# Reading a minibinder's interface with thioredoxin

The starting design is a helical minibinder of 81 residues that rests its first and third helices against its target, a thioredoxin from the Terrabacteria group.

Target sequence: MAVEVREINGEELDQLVKQGKVLVDFYSKTCGPCKMLGFVLKDVAKSVGGVEIVTVDFDANKEAVEKYGVESYPTMIVFNDGQEVTRVKGLQQKPKIINMIG

Starting binder sequence: DEAYEELMYYFQLILKINELVKNGEITKKEFKRRYRATEKLLKEFARKYIKDKDWRAEFYDFVEEMRDIFFEMNGFSNDDD

Predicted complex (target, then binder):
């Protein structure tokens, strides 16, 4: 099933990660590499299914940043049924992101 | 595939010149010049590899938005070119 990348807040993220597979991208609006990653994620979303792909603004969601231990942007984290599976910092290529999603 | 690798190469060029200008190794003027050269390559990439009209328009918008972010990060404004 094709997915679309959508922006959510930390409270929505807390609920979303409880079930299913979620890829979250913590980003900043003033971050060039974050913009690059956002584009790559839109492309990834066209070729994957069974995952929620979301973005969370690092600067607007400091409680979530602290809760999830996010140290920098961009940072991607993959959750499966409430359990963190992996995380990576920085811009990543599409094959790596697809592999992270599994 | 070859198109994806070419796109990532241009992203890395932008990241490198951004690092250089932040470290003071090139001037902001030189950054702007190199950035615009890479931007032309990104537009050529879109014409070469992105055949869907709507996707290509989205890519051009992305290129402009990305430039605005990198220019703002380095102290340029829309009125400075």
């Amino acid at each position: 099933m094709a997915v679309e990348v959508r922006e959510i807040n930390g409270e929505e993220l807390d609920q979303l990660v409880k079930q299913g597979k979620v890829l979250v991208d913590f980003y900043s609006k003033t971050c060039g590499p974050c913009k690059m990653l956002g584009f790559v994620l839109k492309d990834v979303a066209k070729s994957v299914g069974g995952v929620e792909i979301v973005t969370v603004d690092f600067d607007a969601n400091k409680e979530a940043v602290e809760k999830y231990g996010v140290e920098s942007y961009p940072t991607m984290i993959v959750f499966n049924d409430g359990q963190e599976v992996t995380r990576v910092k920085g811009l990543q290529q599409k094959p790596k992101i697809i592999n992270m999603i599994g | 595939d070859e198109a994806y690798e070419e796109l990532m190469y241009y992203f890395q060029l932008i990241l490198k010149i951004n690092e250089l200008v932040k470290n003071g190794e090139i001037t902001k003027k030189e950054f702007k010049r190199r950035y615009r050269a890479t931007e032309k390559l990104l537009k050529e990439f879109a014409r070469k590899y992105i055949k869907d009209k709507d996707w290509r328009a989205e890519f051009y918008d992305f290129v402009e938005e990305m430039r605005d972010i990198f220019f703002e990060m380095n102290g340029f404004s829309n009125d400075d070119d």

Every structure and every change in binding described here is computed, and none is confirmed by measurement.

Binder F11, I14, L15, F62, M66 and F70 gather around target M36, while binder L7, W55, F59 and F62 meet target F39. At one end, binder I69 and M73 lie against the target loop containing C31. Binder Y4 and M8 reach the target's Q93–P95 stretch, and binder E58 and E65 form salt bridges with target K42 and K35, respectively.

Each variant is compared with the baseline, the best design so far.

## 1. L15→M and F70→N

Binder L15 and F70 both touch target P33 and M36, and F70 also meets target G32. Should L15→M with F70→N be expected to gain binding?

No, predicted binding falls sharply, and the variant has no reliable placement. Polar asparagine may be a poor cover for this nonpolar patch, though either mutation could be responsible.

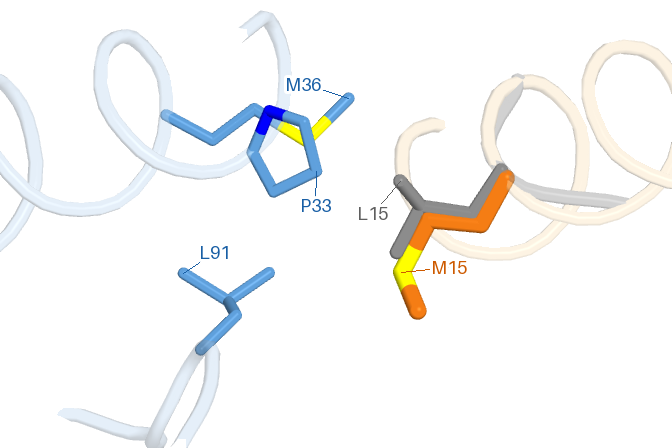
L15→M overlaid on the baseline pose, with the old side chain gray, the new one orange, and target P33, M36 and L91 blue. Throughout, dashed lines are the polar contacts of just the one model drawn; the description keeps to bonds found in a majority of the models.

## 2. M66→W and F70→L

Binder M66 rests on target M36, and binder F70 covers target G32, P33 and M36. True or false: M66→W with F70→L would boost predicted affinity.

False; computed affinity drops steeply, and no dependable pose emerges. Both replacements are hydrophobic, which suggests that shape matters as well as oiliness here.

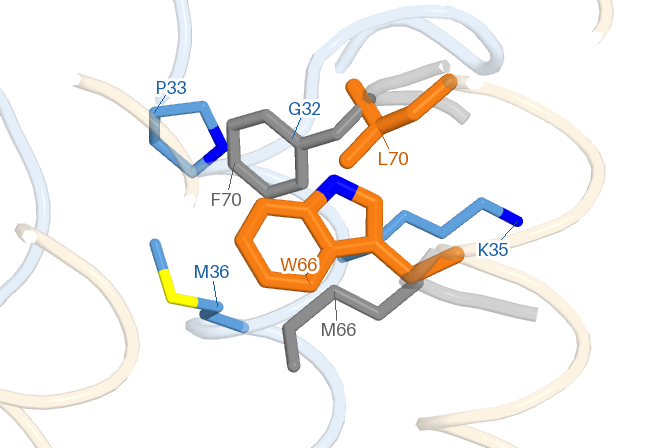
M66→W and F70→L beside target G32, P33, K35 and M36.

## 3. W55→M and F70→T

Binder W55 lies against target F39 and K46, and binder F70 against target G32, P33 and M36. If the baseline acquires W55→M and F70→T, which way would predicted binding move?

Far downward, most likely, with the binder's position left uncertain. Two aromatic rings go at once, and small threonine probably cannot span the surface that phenylalanine covers.

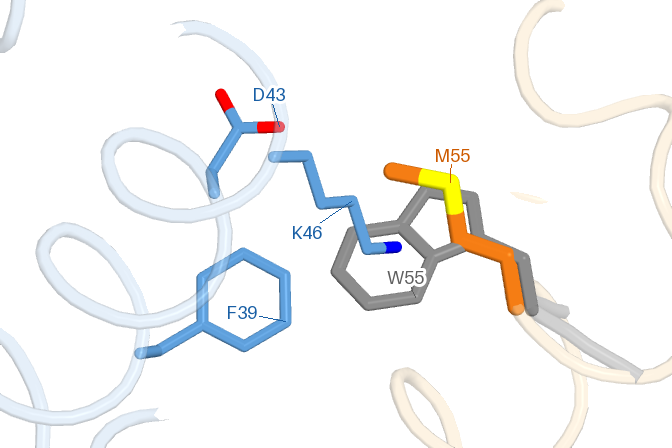
W55→M overlaid on the baseline pose, near target F39, D43 and K46.

## 4. F62→Y and I69→D

Binder F62 contacts target K35, M36 and F39, while binder I69 contacts target T30, C31 and K35. Does F62→Y with I69→D count as a predicted gain of binding?

No, the predicted loss is large, and the new contacts cannot be read. Burying either a hydroxyl or a charge without a partner could be costly.

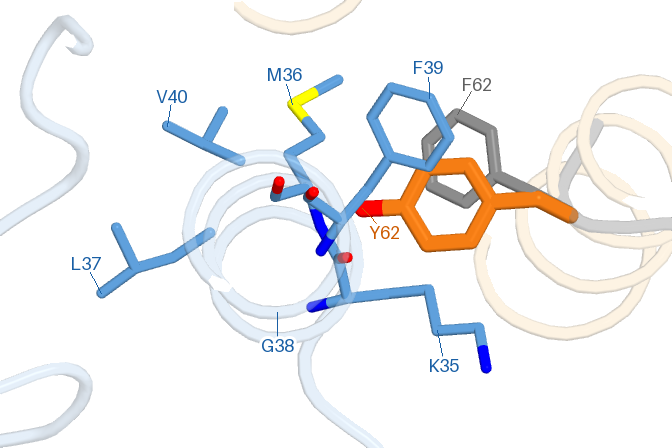
F62→Y overlaid on the baseline pose, along target K35 through V40.

## 5. L7→I and M73→H

Binder L7 touches target F39, and binder M73 touches target C31. Is it true that L7→I with M73→H would raise computed affinity?

No, predicted affinity stays about level, and neither mutation is kept. I7 still meets target F39, and H73 hydrogen-bonds to the backbone of target T30. Binder F11 trades target L91 for F39, while binder L15 loses target P33 and binder W55 loses target F39. These shifts may cancel out.

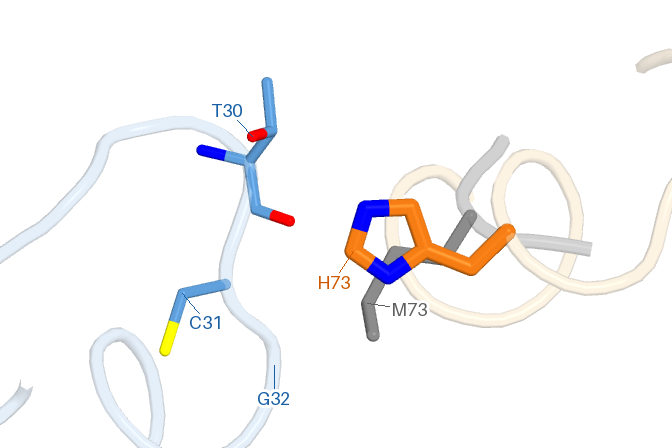
M73→H beside target T30, C31 and G32.

## 6. W55→A and I69→M

Binder W55 leans on target F39 and K46, and binder I69 on target T30, C31 and K35. Where would W55→A with I69→M take predicted binding?

Probably nowhere; it stays roughly flat, and the baseline stands. A55 makes no lasting contact, while M69 lies against target C31, G32 and K35. Binder E65 stops packing against target K35, and binder F70 leaves target P33. The tryptophan seems dispensable, unless the methionine compensates for it.

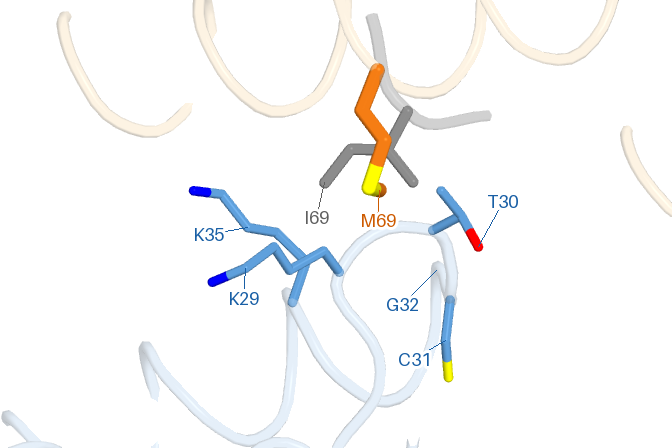
I69→M beside target K29 through G32 and K35.

## 7. I14→R and L15→Q

Binder I14 and L15 both meet target M36, with L15 also on target P33. Should I14→R with L15→Q be expected to gain binding?

No, modelled binding is far weaker, without a trustworthy pose. A charged and a polar side chain probably make poor neighbors for the target's methionine.

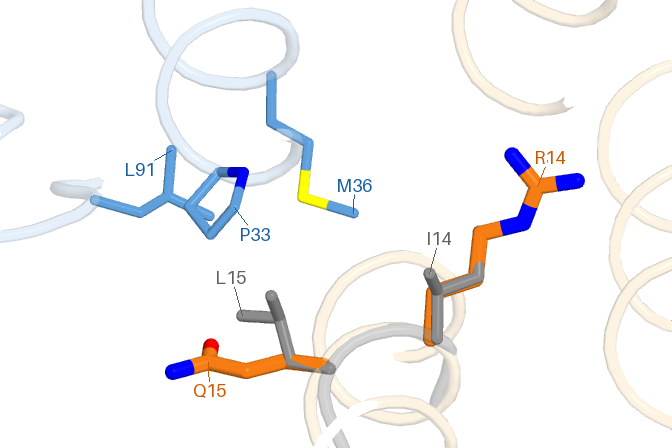
I14→R and L15→Q overlaid on the baseline pose, near target P33, M36 and L91.

## 8. F11→Y

Binder F11 sits against target M36 and L91. True or false: F11→Y alone would boost predicted affinity.

False; predicted affinity plunges, and the binder cannot be placed with confidence. The only addition is a hydroxyl, so the ring tip likely occupies a spot with too little room or no polar partner.

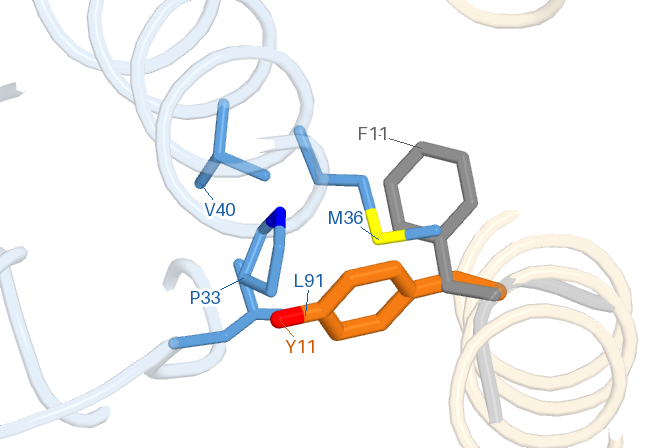
F11→Y overlaid on the baseline pose, among target P33, M36, V40 and L91.

## 9. L7→V and L15→P

Binder L7 meets target F39, and binder L15 meets target P33 and M36. Given L7→V and L15→P, which way would computed binding move?

Steeply downward, most likely, with no clear arrangement to inspect. Proline lacks the backbone hydrogen that a helix needs and may distort the first helix, although the shorter valine could contribute.

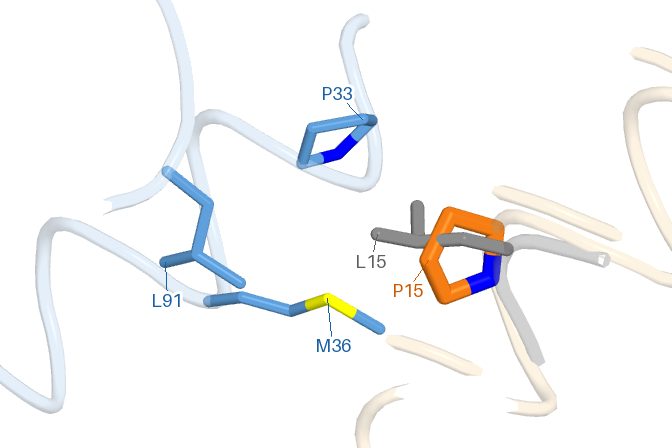
L15→P overlaid on the baseline pose, near target P33, M36 and L91.

## 10. L15→F and E65→P

Binder L15 touches target P33 and M36, while binder E65 lies along target K35 and pairs with its charge. Is L15→F with E65→P a predicted gain of binding?

No, it is a heavy predicted loss, and the pose is unresolved. Phenylalanine may crowd its site, while proline removes the charge and may bend the third helix.

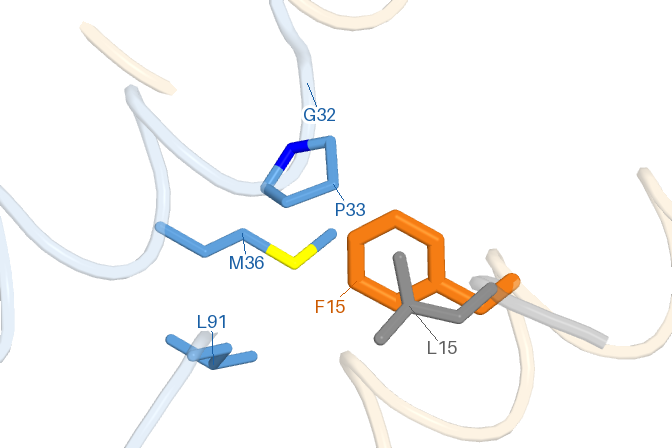
L15→F beside target G32, P33, M36 and L91.

## 11. F62→A

Binder F62 spans target K35, M36 and F39. True or false: F62→A would increase modelled affinity.

False; modelled affinity goes down, and no convincing pose remains. This single mutation shows that the predictions value the ring, probably because it fills the space between the target's M36 and F39.

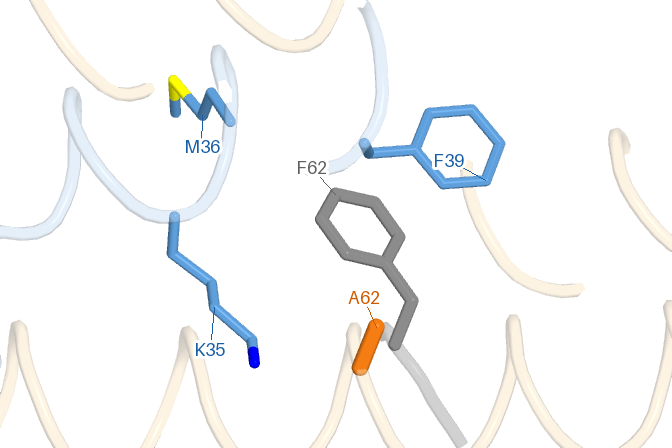
F62→A facing target K35, M36 and F39.

## 12. E58→K and M66→G

Binder E58 forms a salt bridge with target K42, and binder M66 touches target M36. Suppose the baseline takes E58→K and M66→G: where does predicted binding go?

Downward, most likely, and the contacts become uncertain. Lysine may repel target K42, while glycine gives up side-chain packing and could loosen the helix.

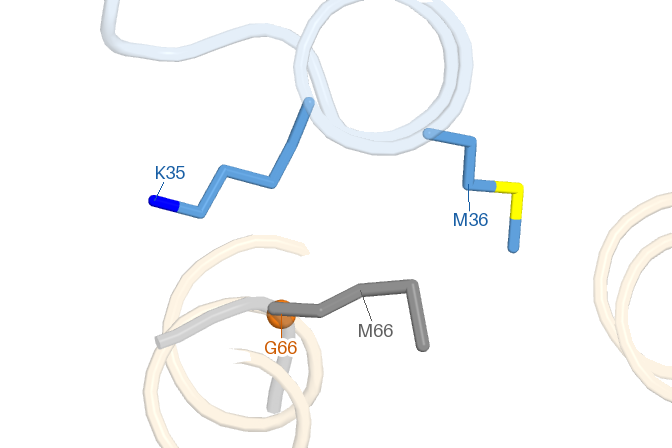
M66→G beside target K35 and M36.

## 13. L7→Q and I69→Y

Binder L7 rests on target F39, and binder I69 on target T30, C31 and K35. Should L7→Q with I69→Y be expected to gain binding?

Yes, predicted binding improves, and this variant becomes the baseline. Q7 only grazes target V40. Y69 hydrogen-bonds to the backbone of target K29, C31 and G32 and presses against target C31, G32 and K35.

Binder M8 gains target L91 and Q92, and binder L15 gains target G32, while binder F62 loses target M36 and binder F70 loses target P33. The backbone bonds are a plausible source of the gain, but neither mutation is tested alone.

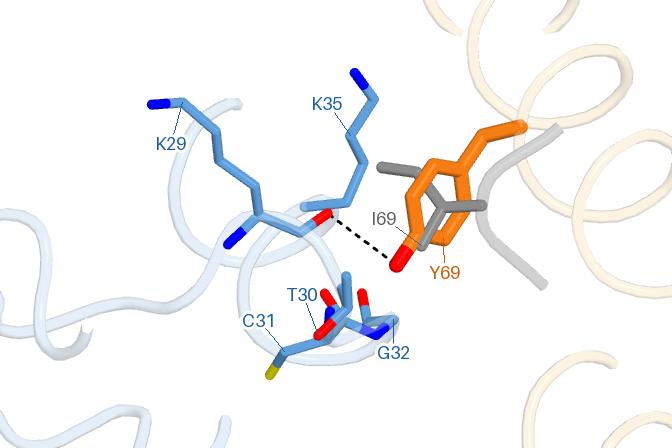
I69→Y beside target K29 through G32 and K35.

## 14. F11→Y

In the new baseline, binder F11 still contacts target M36 and L91. True or false: F11→Y would boost predicted affinity in this setting.

False; computed affinity again falls a long way, without a credible pose. The same result in two backgrounds strengthens the inference that this site does not accommodate the hydroxyl.

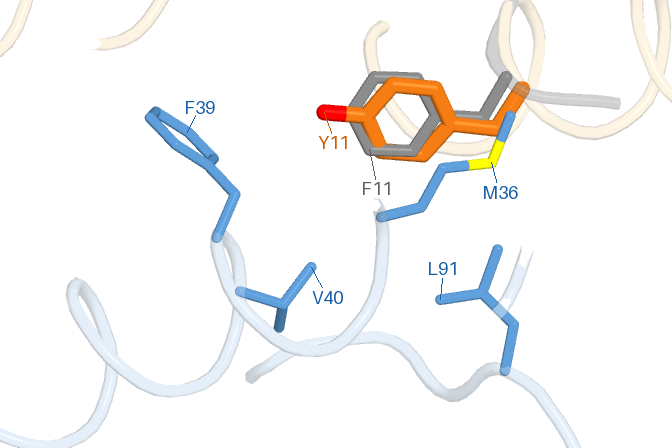
F11→Y among target M36, F39, V40 and L91.

## 15. M66→L

Binder M66 lies against target M36. If the baseline acquires M66→L, which direction would modelled binding take?

Upward, most likely, and the mutation is carried forward. L66 keeps the contact with target M36, and binder Y69 adds packing against target T30. Binder L15 loses target G32, binder E58 loses a salt bridge to target K46, and binder E65 no longer packs against target K35.

The contacts alone do not explain the gain. Leucine favors helices and is less flexible than methionine, so it may fill the site at a lower cost.

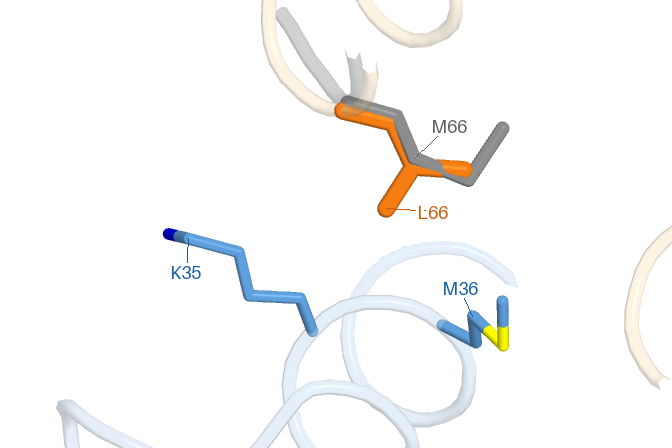
M66→L beside target K35 and M36.

## 16. L15→V and E58→L

Binder L15 covers target P33 and M36, and binder E58 pairs with target K42. Should L15→V with E58→L be considered a predicted gain of binding?

No, expected binding is much poorer, and the placement is unreliable. Valine is shorter than leucine and less suited to a helix, and removing the glutamate's charge may add to the loss.

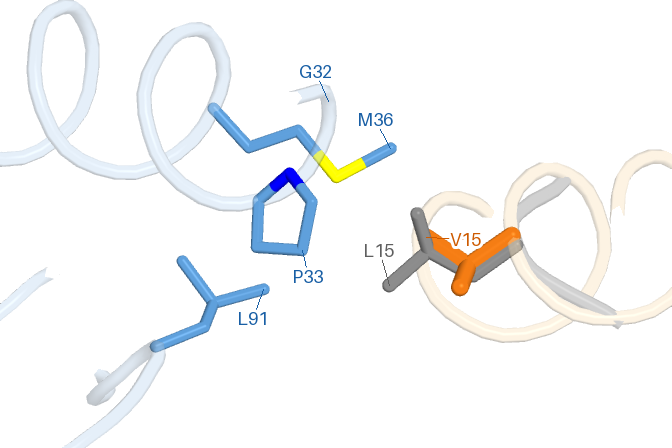
L15→V overlaid on the baseline pose, near target G32, P33, M36 and L91.

## 17. Y69→I and M73→N

Binder Y69 now hydrogen-bonds to the backbone of target T30, C31 and G32 and lies against these and target K35. Binder M73 has no consistent contact. True or false: Y69→I with M73→N would raise predicted affinity.

True, predicted affinity goes up, and both mutations enter the baseline. I69 touches target T30 and K35, and N73 hydrogen-bonds to the backbone of target T30. Binder F62 regains target M36, and binder E65 regains its packing and salt bridge with target K35, while binder M8 loses target Q92.

Asparagine may secure the loop while the smaller isoleucine lets the helix settle, though their effects are not separated.

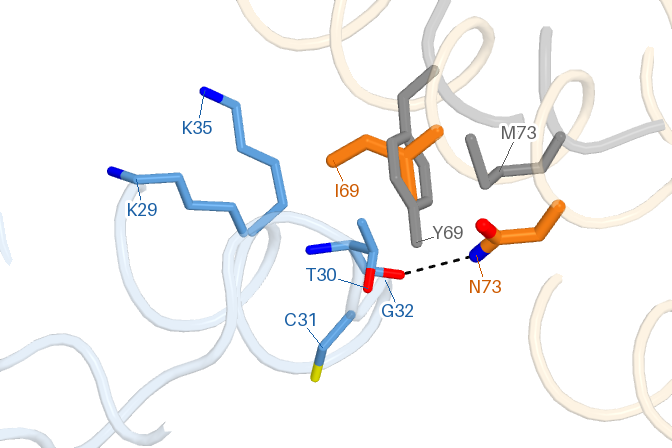
Y69→I and M73→N beside target K29 through G32 and K35.

## 18. W55→Y and F62→V

Binder W55 now touches target F39, K42, D43 and K46, and binder F62 touches target K35, M36 and F39. Which way would W55→Y with F62→V move computed binding?

Far downward, most likely, so neither is kept. Both new residues retain only target F39. Binder I69 gains target C31, but binder Y4 loses its hydrogen bond to target K94. Since F62→A alone also fares worse, losing that ring probably contributes.

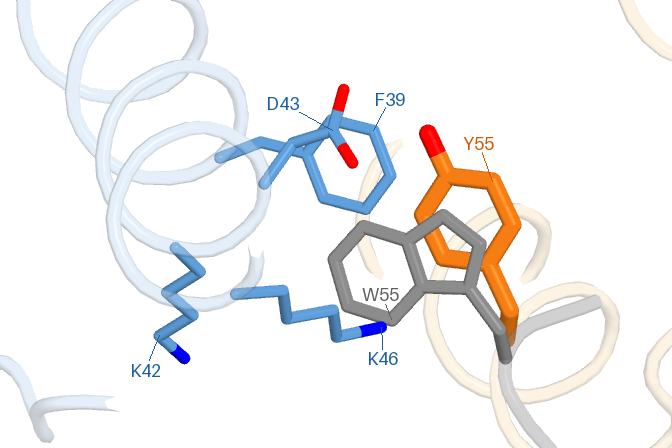
W55→Y beside target F39, K42, D43 and K46.

## What this target wants from a binder

The best design is variant 17, which differs from the start by L7→Q, M66→L and M73→N and is predicted to bind far better.

Final binder sequence: DEAYEEQMYYFQLILKINELVKNGEITKKEFKRRYRATEKLLKEFARKYIKDKDWRAEFYDFVEELRDIFFENNGFSNDDD

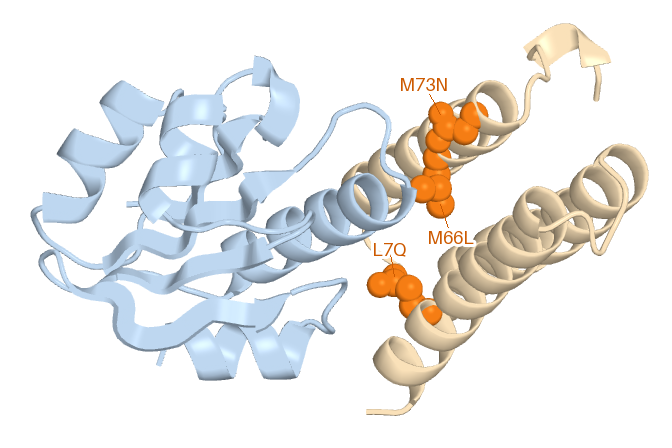
The final complex, with the target pale blue, the binder pale orange, and the side chains that differ from the start as orange spheres.

The predictions favor a closely fitted nonpolar surround for target M36, made of binder F11, I14, L15, F62, L66 and F70. Single mutations give the clearest evidence, preferring phenylalanine to tyrosine at 11, phenylalanine to alanine at 62, and leucine to methionine at 66. Every variant that changes binder L15 or F70 fares far worse, although each carries a second mutation.

Around this core, the modelled complex sets binder W55 and F59 on target F39, binder Y4 and M8 along the target's L91–P95 stretch, and acidic binder E65 against target K35. Binder positions 7, 55, 69 and 73 tolerate some substitutions. Uncharged polar groups appear to suit 69 or 73, where they can reach the target backbone around T30, though such a bond does not guarantee a predicted gain.

The predictions argue against adding polar or charged groups around target M36, greatly shrinking or enlarging the side chains there, and, on the evidence of paired mutations, placing proline or glycine in the contacting helices.